Nanobody variants against a thioredoxin related protein

The target is a thioredoxin related protein from Gammaproteobacteria. Its site spans helices, strands and loops, mixing hydrophobic side chains with charged and polar ones.

Target sequence: MNIVNYSTLRAIEIADLFHQCVHSIDTSVYSNEQQEAWAITPPDYQKWASRLLIKKPYLAIIDGRVAGFIELDPDGHIDCMYTCVDFQRRGVAKALFDHILAIATNSGIKRLYVEASIIAKPLFEKFGFETLQENSIERNQQILTNFSMQKLL

Starting nanobody: QVQLVESGGGMVQPGGSLRLSCAASGFTFRHRFMSWVRRAPGKGPEWVSDISNDGEQTYYADSVKGRFTISRDNAKNTLYLQMNSLKPEDTALYYCVKISMMTGWGFGSWGQGTQVTVSS

The two are predicted to dock like this:
């Protein structure tokens, strides 16, 4: 497994990975309508290409495929982190996190932060993040919860 | 601290126009996708519009498409919503939102909101 810089040749693959990850979630946790609002079908490839030119995520590559990606903003925000279900239990999430943790440390970033879903919260706890606040918002008559979390460096 | 301060709301007749503004501070505004969300009386929050960090991509709820225009000025750290052809159904508190992509719902940090009232 190699952690590499973003290449524009990977933009479609990254958009497809995001869409697949969201639509693979158990519908008892997030309904079909919630998943579609999160990740429109088909992916908006133009929006992804434009966004990725700015975000320039780090990529985990296994067998020539994008197994996952992570975005780190200059202020320490982890805006997006997704790993492909096909590569579970291969340490993809940890490898991506360890990579951006090293970059953040070397760049003098003092705080990493994220708004984690209910599903993602245990992963970020394992990476040493603490929960600052639970947030809830009503969308389509559903209460959607996320967690503001941080790691001080 | 993230701060989002909305302004420009008010009372207007059906068919009228308003321009909302949101002053942003405490984060790198030009790196963030931004959103407008509204809350009608007795309702939960409803997504209205998104804009990409560079302003090149814009997205609208079907209920406002063709009437509302989202824009941003990254030099002034300001988000805008131009609202034309306003309807009574557009009556709501309008919030500026810093989008979070980890959850995909467009909610993260919120402003306090600015009231828009469309009455005949």
């Amino acid at each position: 497994m190699n952690i590499v810089n973003y290449s524009t040749l990977r933009a479609i693959e990254i958009a497809d990975l995001f869409h697949q990850c969201v639509h693979s979630i158990d519908t008892s946790v997030y309904s079909n309508e919630q998943q579609e609002a999160w990740a429109i079908t088909p992916p908006d490839y133009q929006k992804w290409a434009s966004r990725l030119l700015i975000k320039k995520p780090y990529l985990a590559i296994i067998d020539g495929r994008v197994a996952g990606f992570i975005e780190l903003d200059p202020d320490g925000h982890i805006d997006c982190m997704y790993t492909c279900v096909d590569f579970q239990r291969r340490g993809v999430a940890k490898a991506l996190f360890d990579h951006i943790l090293a970059i953040a440390t070397n760049s003098g970033i003092k705080r990493l932060y994220v708004e984690a879903s209910i599903i993602a919260k245990p992963l970020f706890e394992k990476f040493g993040f603490e929960t600052l606040q639970e947030n809830s918002i009503e969308r389509n008559q559903q209460i959607l919860t996320n967690f503001s979390m941080q790691k001080l460096l | 601290q993230v701060q989002l301060v909305e302004s420009g709301g008010g009372m207007v007749q059906p068919g009228g126009s308003l321009r909302l503004s949101c002053a942003a501070s405490g984060f790198t505004f030009r790196h963030r996708f931004m959103s407008w969300v509204r809350r009608a009386p007795g309702k939960g929050p409803e997504w209205v519009s998104d804009i990409s960090n560079d302003g090149e991509q814009t997205y609208y709820a079907d209920s406002v498409k063709g009437r509302f225009t989202i824009s941003r000025d990254n030099a002034k750290n300001t988000l805008y919503l131009q609202m034309n052809s306003l309807k009574p159904e557009d009556t709501a508190l309008y919030y500026c939102v810093k989008i979070s992509m980890m959850t995909g719902w467009g909610f993260g940090s919120w402003g306090q909101g600015t009231q828009v009232t469309v009455s005949s």

Structures and outcomes alike come from computer prediction, not from experiment. Numbering runs sequentially along each chain, without an antibody scheme, and residues belong to the nanobody unless marked as the target's. Each variant is made from, and compared with, the incumbent, the best design so far.

1. Q: What follows from mutating aspartate 50 to tyrosine in CDR2? A: Predicted binding is weaker, so the starting design stays. Asp50 has no steady target contact and the variant cannot be placed reliably, so contacts offer no explanation.

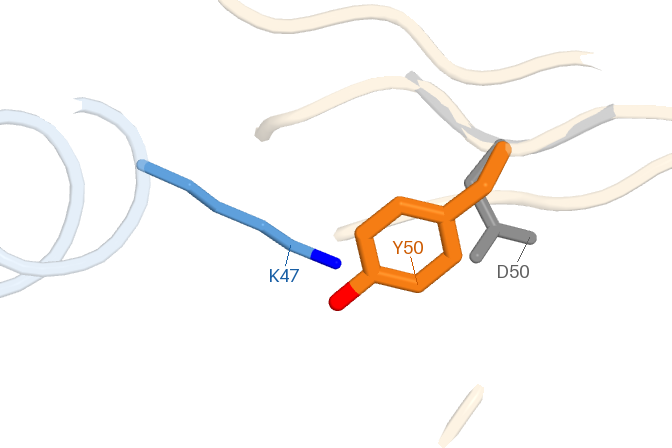
Aspartate 50 to tyrosine, overlaid on the earlier pose near target Lys47, with the old side chain gray, the new orange and the target blue. In every panel, a dashed line is a polar contact in that particular model; the text goes by what most predictions agree on, which may be fewer bonds.

2. Q: How does tryptophan 105 to valine in CDR3 fare? A: It strengthens predicted binding and becomes the incumbent. Trp105 rests against target Trp38, Arg139 and Leu144, whereas valine meets target Ile137, Leu144 and Asn146. The smaller branched side chain may fit these strand residues better in this pose. Elsewhere, His31 gains a hydrogen bond to target Asp73.

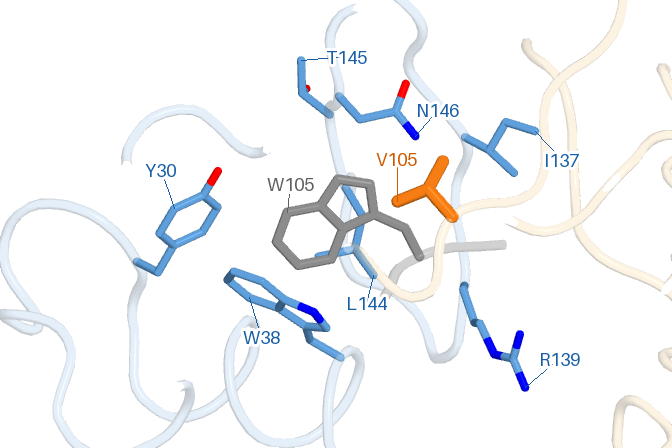
Tryptophan 105 to valine, with target Trp38, Ile137, Arg139, Leu144 and Asn146.

3. Q: What does glycine 104 to proline do in CDR3? A: Predicted binding weakens, and the incumbent stays. Glycine only brushes the site, while proline contacts target Tyr30, Trp38, Ser117 and Leu144. However, His31 loses target Asp73 and Met101 loses packing against target Asp79, so the rigid ring may cost more elsewhere than it gains locally.

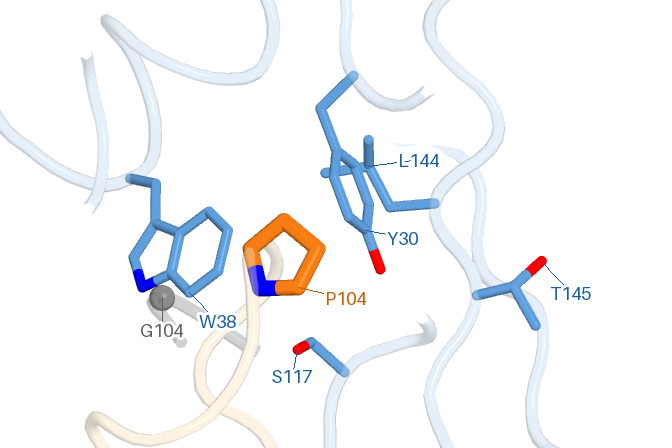
Glycine 104 to proline, overlaid on the new pose, with target Tyr30, Trp38, Ser117 and Leu144.

4. Q: What if histidine 31 to tyrosine in CDR1 accompanies glycine 104 to proline? A: The pair gives stronger predicted binding, and both are carried forward. The pose shifts: Tyr31 lies against target Pro74 and Asp75, giving up histidine's hydrogen bond to target Asp73, and Pro104 meets target Tyr30 and Trp38. Asp50 gains a salt bridge to target Lys47. Since proline alone is unfavorable, tyrosine may permit a pose that suits it, though tyrosine is never tested alone.

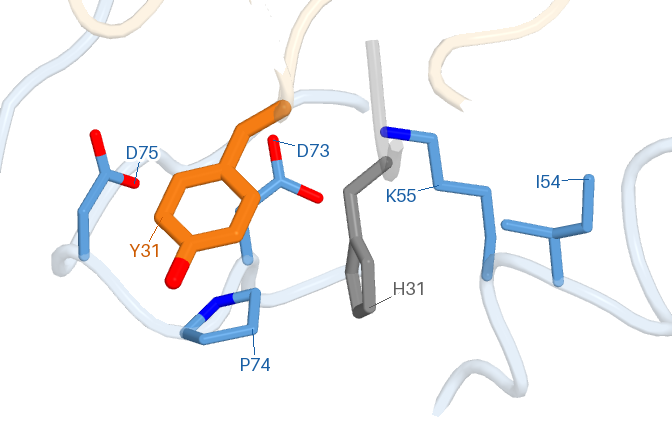
Histidine 31 to tyrosine, with target Ile54, Lys55, Asp73, Pro74 and Asp75.

5. Q: What is the effect of threonine 28 to tyrosine in CDR1? A: Predicted binding is far weaker, so threonine stays. Its hydrogen bond to target Asp75 gives way to packing against target Pro74. A short hydroxyl side chain probably reaches that carboxylate in a way the long aromatic one cannot.

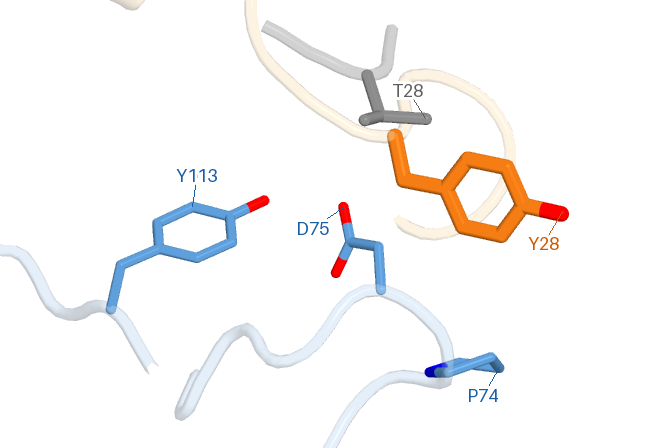
Threonine 28 to tyrosine, with target Pro74, Asp75 and Tyr113.

6. Q: How do methionine 102 to serine and threonine 103 to serine fare together in CDR3? A: They weaken predicted binding greatly, and neither is kept. Met102 nestles among target Cys80, Met81, Tyr82 and Phe124; serine replaces that packing with hydrogen bonds to the target backbone. Ser103 retains threonine's contacts with target Ser117 and Asn146. Lost hydrophobic packing is a plausible cause, but the two mutations are not separated.

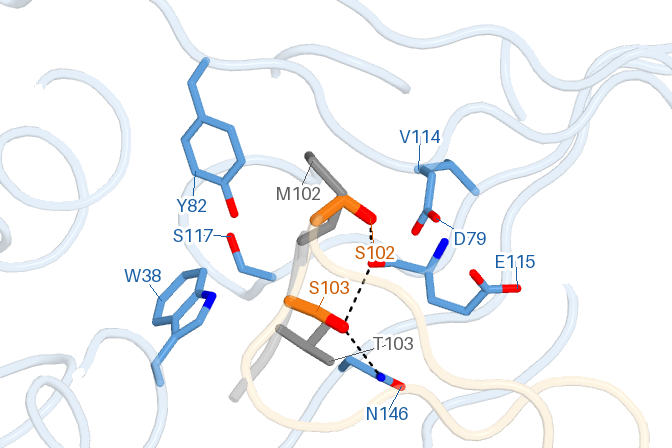
Methionine 102 and threonine 103 to serine, with target Asp79, Tyr82, Glu115, Ser117 and Asn146.

7. Q: What about glutamine 57 to valine with tyrosine 59 to alanine in CDR2? A: Much weaker predicted binding leaves the incumbent in place. Gln57 hydrogen bonds to the backbone of target Ser50 and touches target Ile54, while Tyr59 lies against target Lys47. The shorter replacements make almost no contact, and Asp50 loses its salt bridge. Either mutation could be responsible.

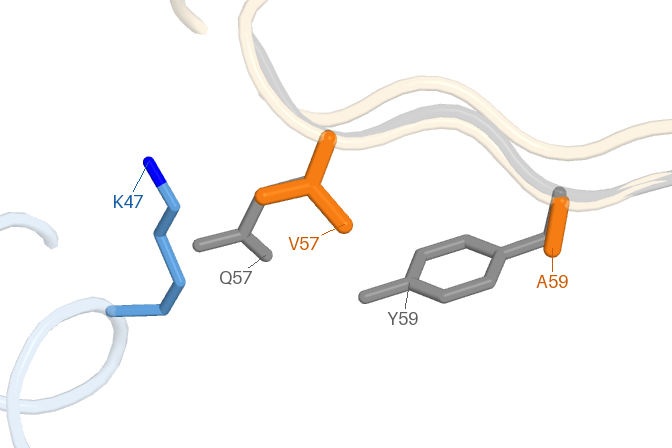
Glutamine 57 to valine and tyrosine 59 to alanine, overlaid on the new pose, with target Lys47.

8. Q: What comes of phenylalanine 107 to serine in CDR3? A: Predicted binding is far stronger, making this the incumbent. Phenylalanine leans on target Leu144. Serine keeps that contact and adds packing and a hydrogen bond with target Asn146, suggesting that a small hydroxyl suits this amide better than a bulky ring does.

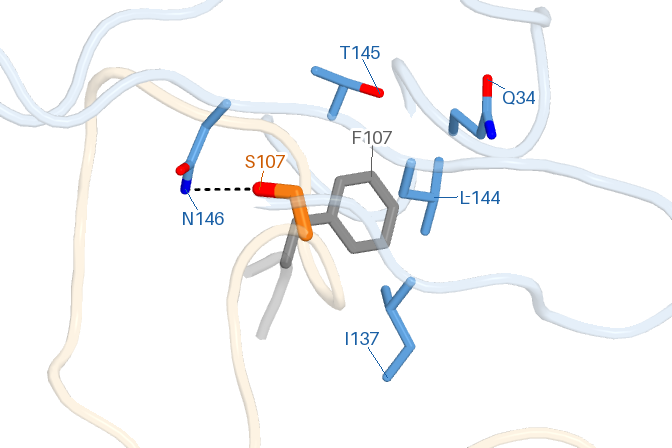
Phenylalanine 107 to serine, with target Ile137, Leu144 and Asn146.

9. Q: How does valine 105 to tryptophan fare at this point? A: Predicted binding strengthens, and tryptophan is carried forward. Both side chains touch target Ala37, but Met101 gains a backbone hydrogen bond to target Asp79 and Thr103 bonds to target Asn146. This reverses variant 2, perhaps because the pose and neighboring residues have since changed.

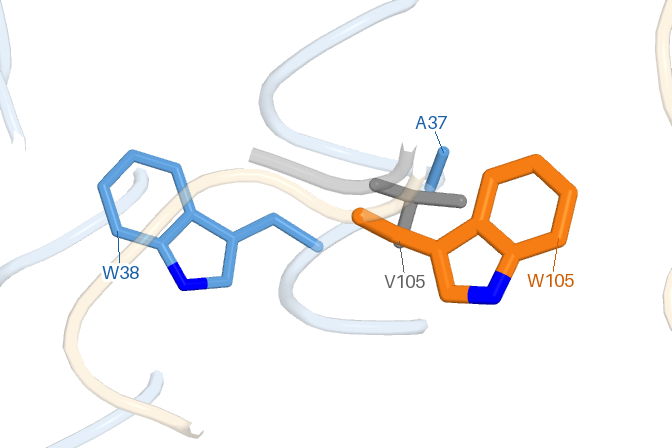
Valine 105 to tryptophan, with target Ala37 and Trp38.

10. Q: What happens with methionine 102 to tyrosine? A: Binding is predicted to be far weaker, so methionine remains. Tyrosine still reaches target Cys80, Met81, Val114 and Phe124, but the loop loses backbone hydrogen bonds to target Trp38, Asp79 and Ser117. Taken with variant 6, this suggests a pocket suited to a flexible hydrophobic chain.

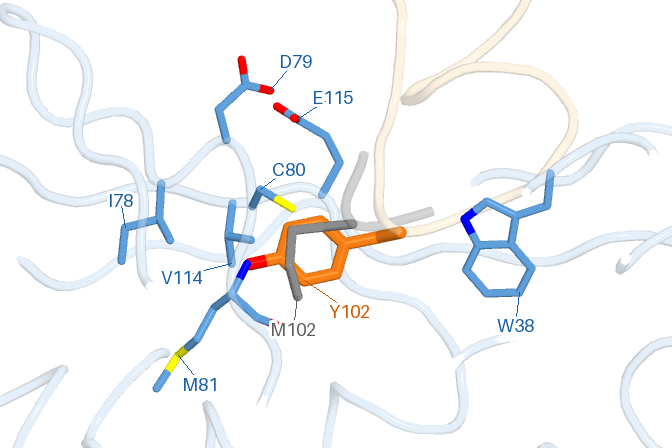
Methionine 102 to tyrosine, with target Asp79, Cys80, Met81 and Val114.

11. Q: What does serine 100 to leucine do in CDR3? A: Predicted binding is about unchanged, and the incumbent stays. Serine grazes target Asp79 and Glu115, while leucine packs against the latter. Hydrogen bonds lost by Met101 and Thr103 may offset that gain.

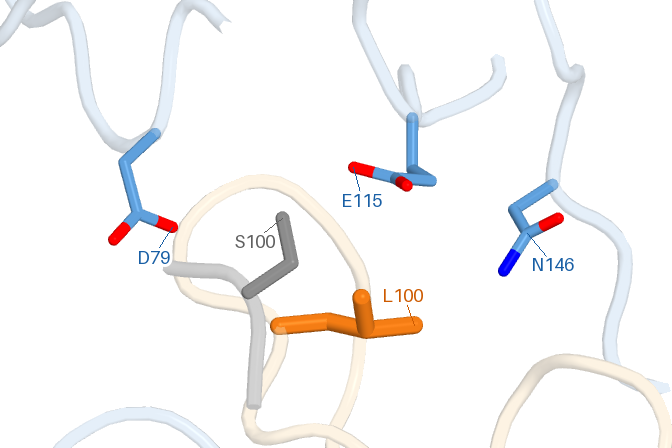
Serine 100 to leucine, with target Asp79, Glu115 and Asn146.

12. Q: How does aspartate 54 to arginine in CDR2 compare? A: It yields weaker predicted binding and is dropped. Aspartate only skims target Ile54 and arginine finds no steady partner, so local contacts explain little. The effect may be indirect, as Lys98 loses its salt bridge to target Glu115.

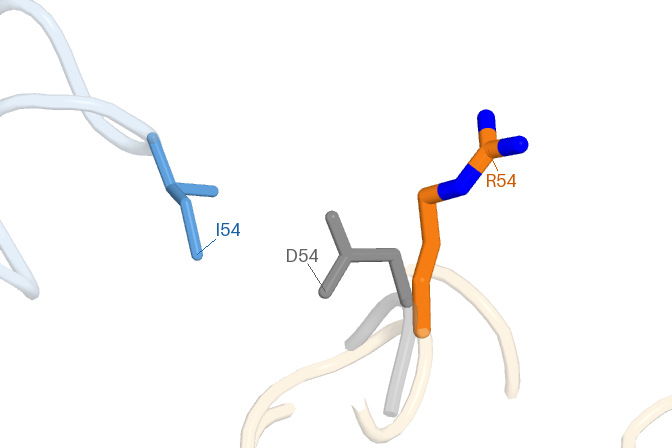
Aspartate 54 to arginine, with target Ile54.

13. Q: What results from tryptophan 105 to glycine? A: Predicted binding weakens sharply, and tryptophan stays. Packing against target Ala37 is replaced by a glancing contact with target Leu144. Valine and tryptophan are each favored in one setting, so this position may need some hydrophobic bulk, or glycine may leave the loop too flexible.

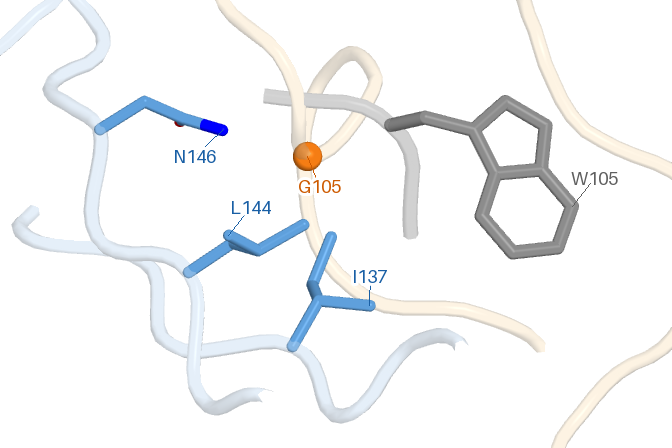
Tryptophan 105 to glycine, overlaid on the new pose, with target Ile137, Leu144 and Asn146.

14. Q: What does aspartate 50 to tyrosine do in the present incumbent? A: Predicted binding is far weaker, so aspartate is retained. Tyrosine touches target Lys47 but cannot replace the salt bridge to it. Lost charge pairing probably contributes, although variant 1 suffers with no such bridge to lose, so the ring itself may also fit poorly.

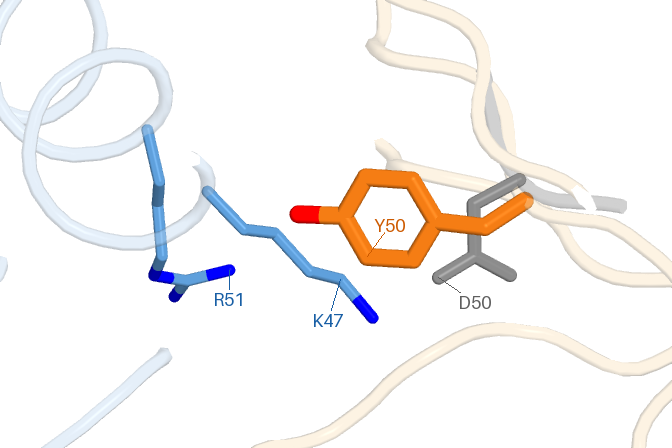
Aspartate 50 to tyrosine, with target Lys47 and Arg51.

15. Q: What about tyrosine 31 to tryptophan in CDR1 with glycine 108 to threonine in CDR3? A: Together they make predicted binding much weaker, and neither is kept. Trp31 retains contact with target Pro74 and Asp75, and Thr108 presses against target Asn135, Ile137 and Asn146, which glycine scarcely reaches. Yet CDR3 loses backbone hydrogen bonds to target Trp38 and Arg139. Added bulk may displace the loop, but neither mutation can be singled out.

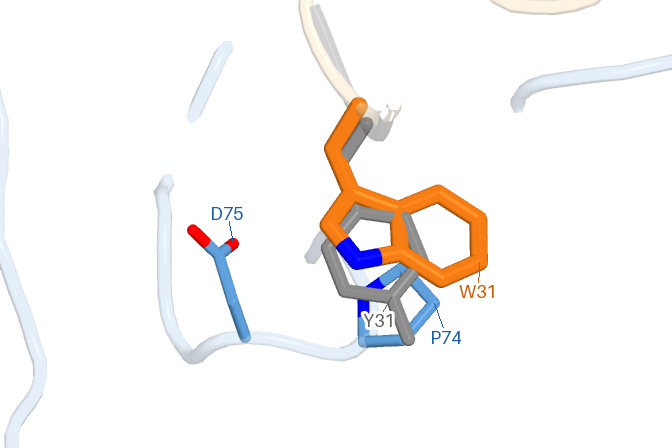
Tyrosine 31 to tryptophan, with target Pro74 and Asp75.

The best design overall is variant 9, with a confidently modelled interface and far stronger predicted binding than the start. It carries histidine 31 to tyrosine, glycine 104 to proline and phenylalanine 107 to serine.

Final nanobody: QVQLVESGGGMVQPGGSLRLSCAASGFTFRYRFMSWVRRAPGKGPEWVSDISNDGEQTYYADSVKGRFTISRDNAKNTLYLQMNSLKPEDTALYYCVKISMMTPWGSGSWGQGTQVTVSS

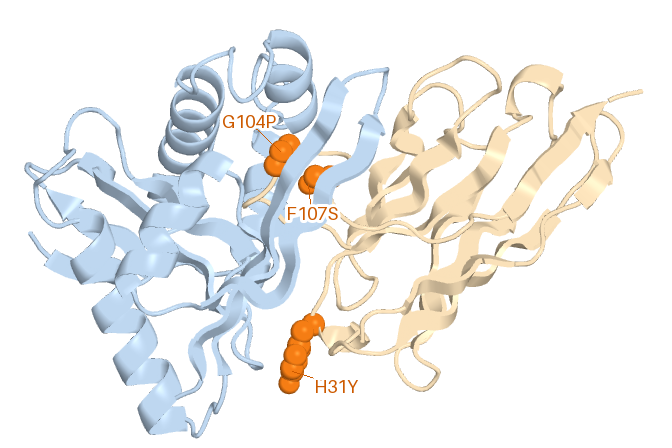
The final complex, with the target pale blue, the nanobody pale orange and side chains that differ from the start as orange spheres.

Against this target, the predictions favor a CDR3 with flexible, hydrophobic Met102 among target Cys80, Met81 and Phe124, and small, polar Ser107 beside target Asn146. They favor Pro104 when paired with Tyr31, and bulky Trp105 once those and Ser107 are present. The other loops supply polar matches: Thr28 with target Asp75, Gln57 with target Ser50, and acidic Asp50 with target Lys47, which Tyr59 also touches. The predictions argue against tyrosine at nanobody positions 28, 50 or 102, arginine at 54, glycine at 105, shortening 57 and 59 together, and extra packing that costs CDR3 its backbone hydrogen bonds.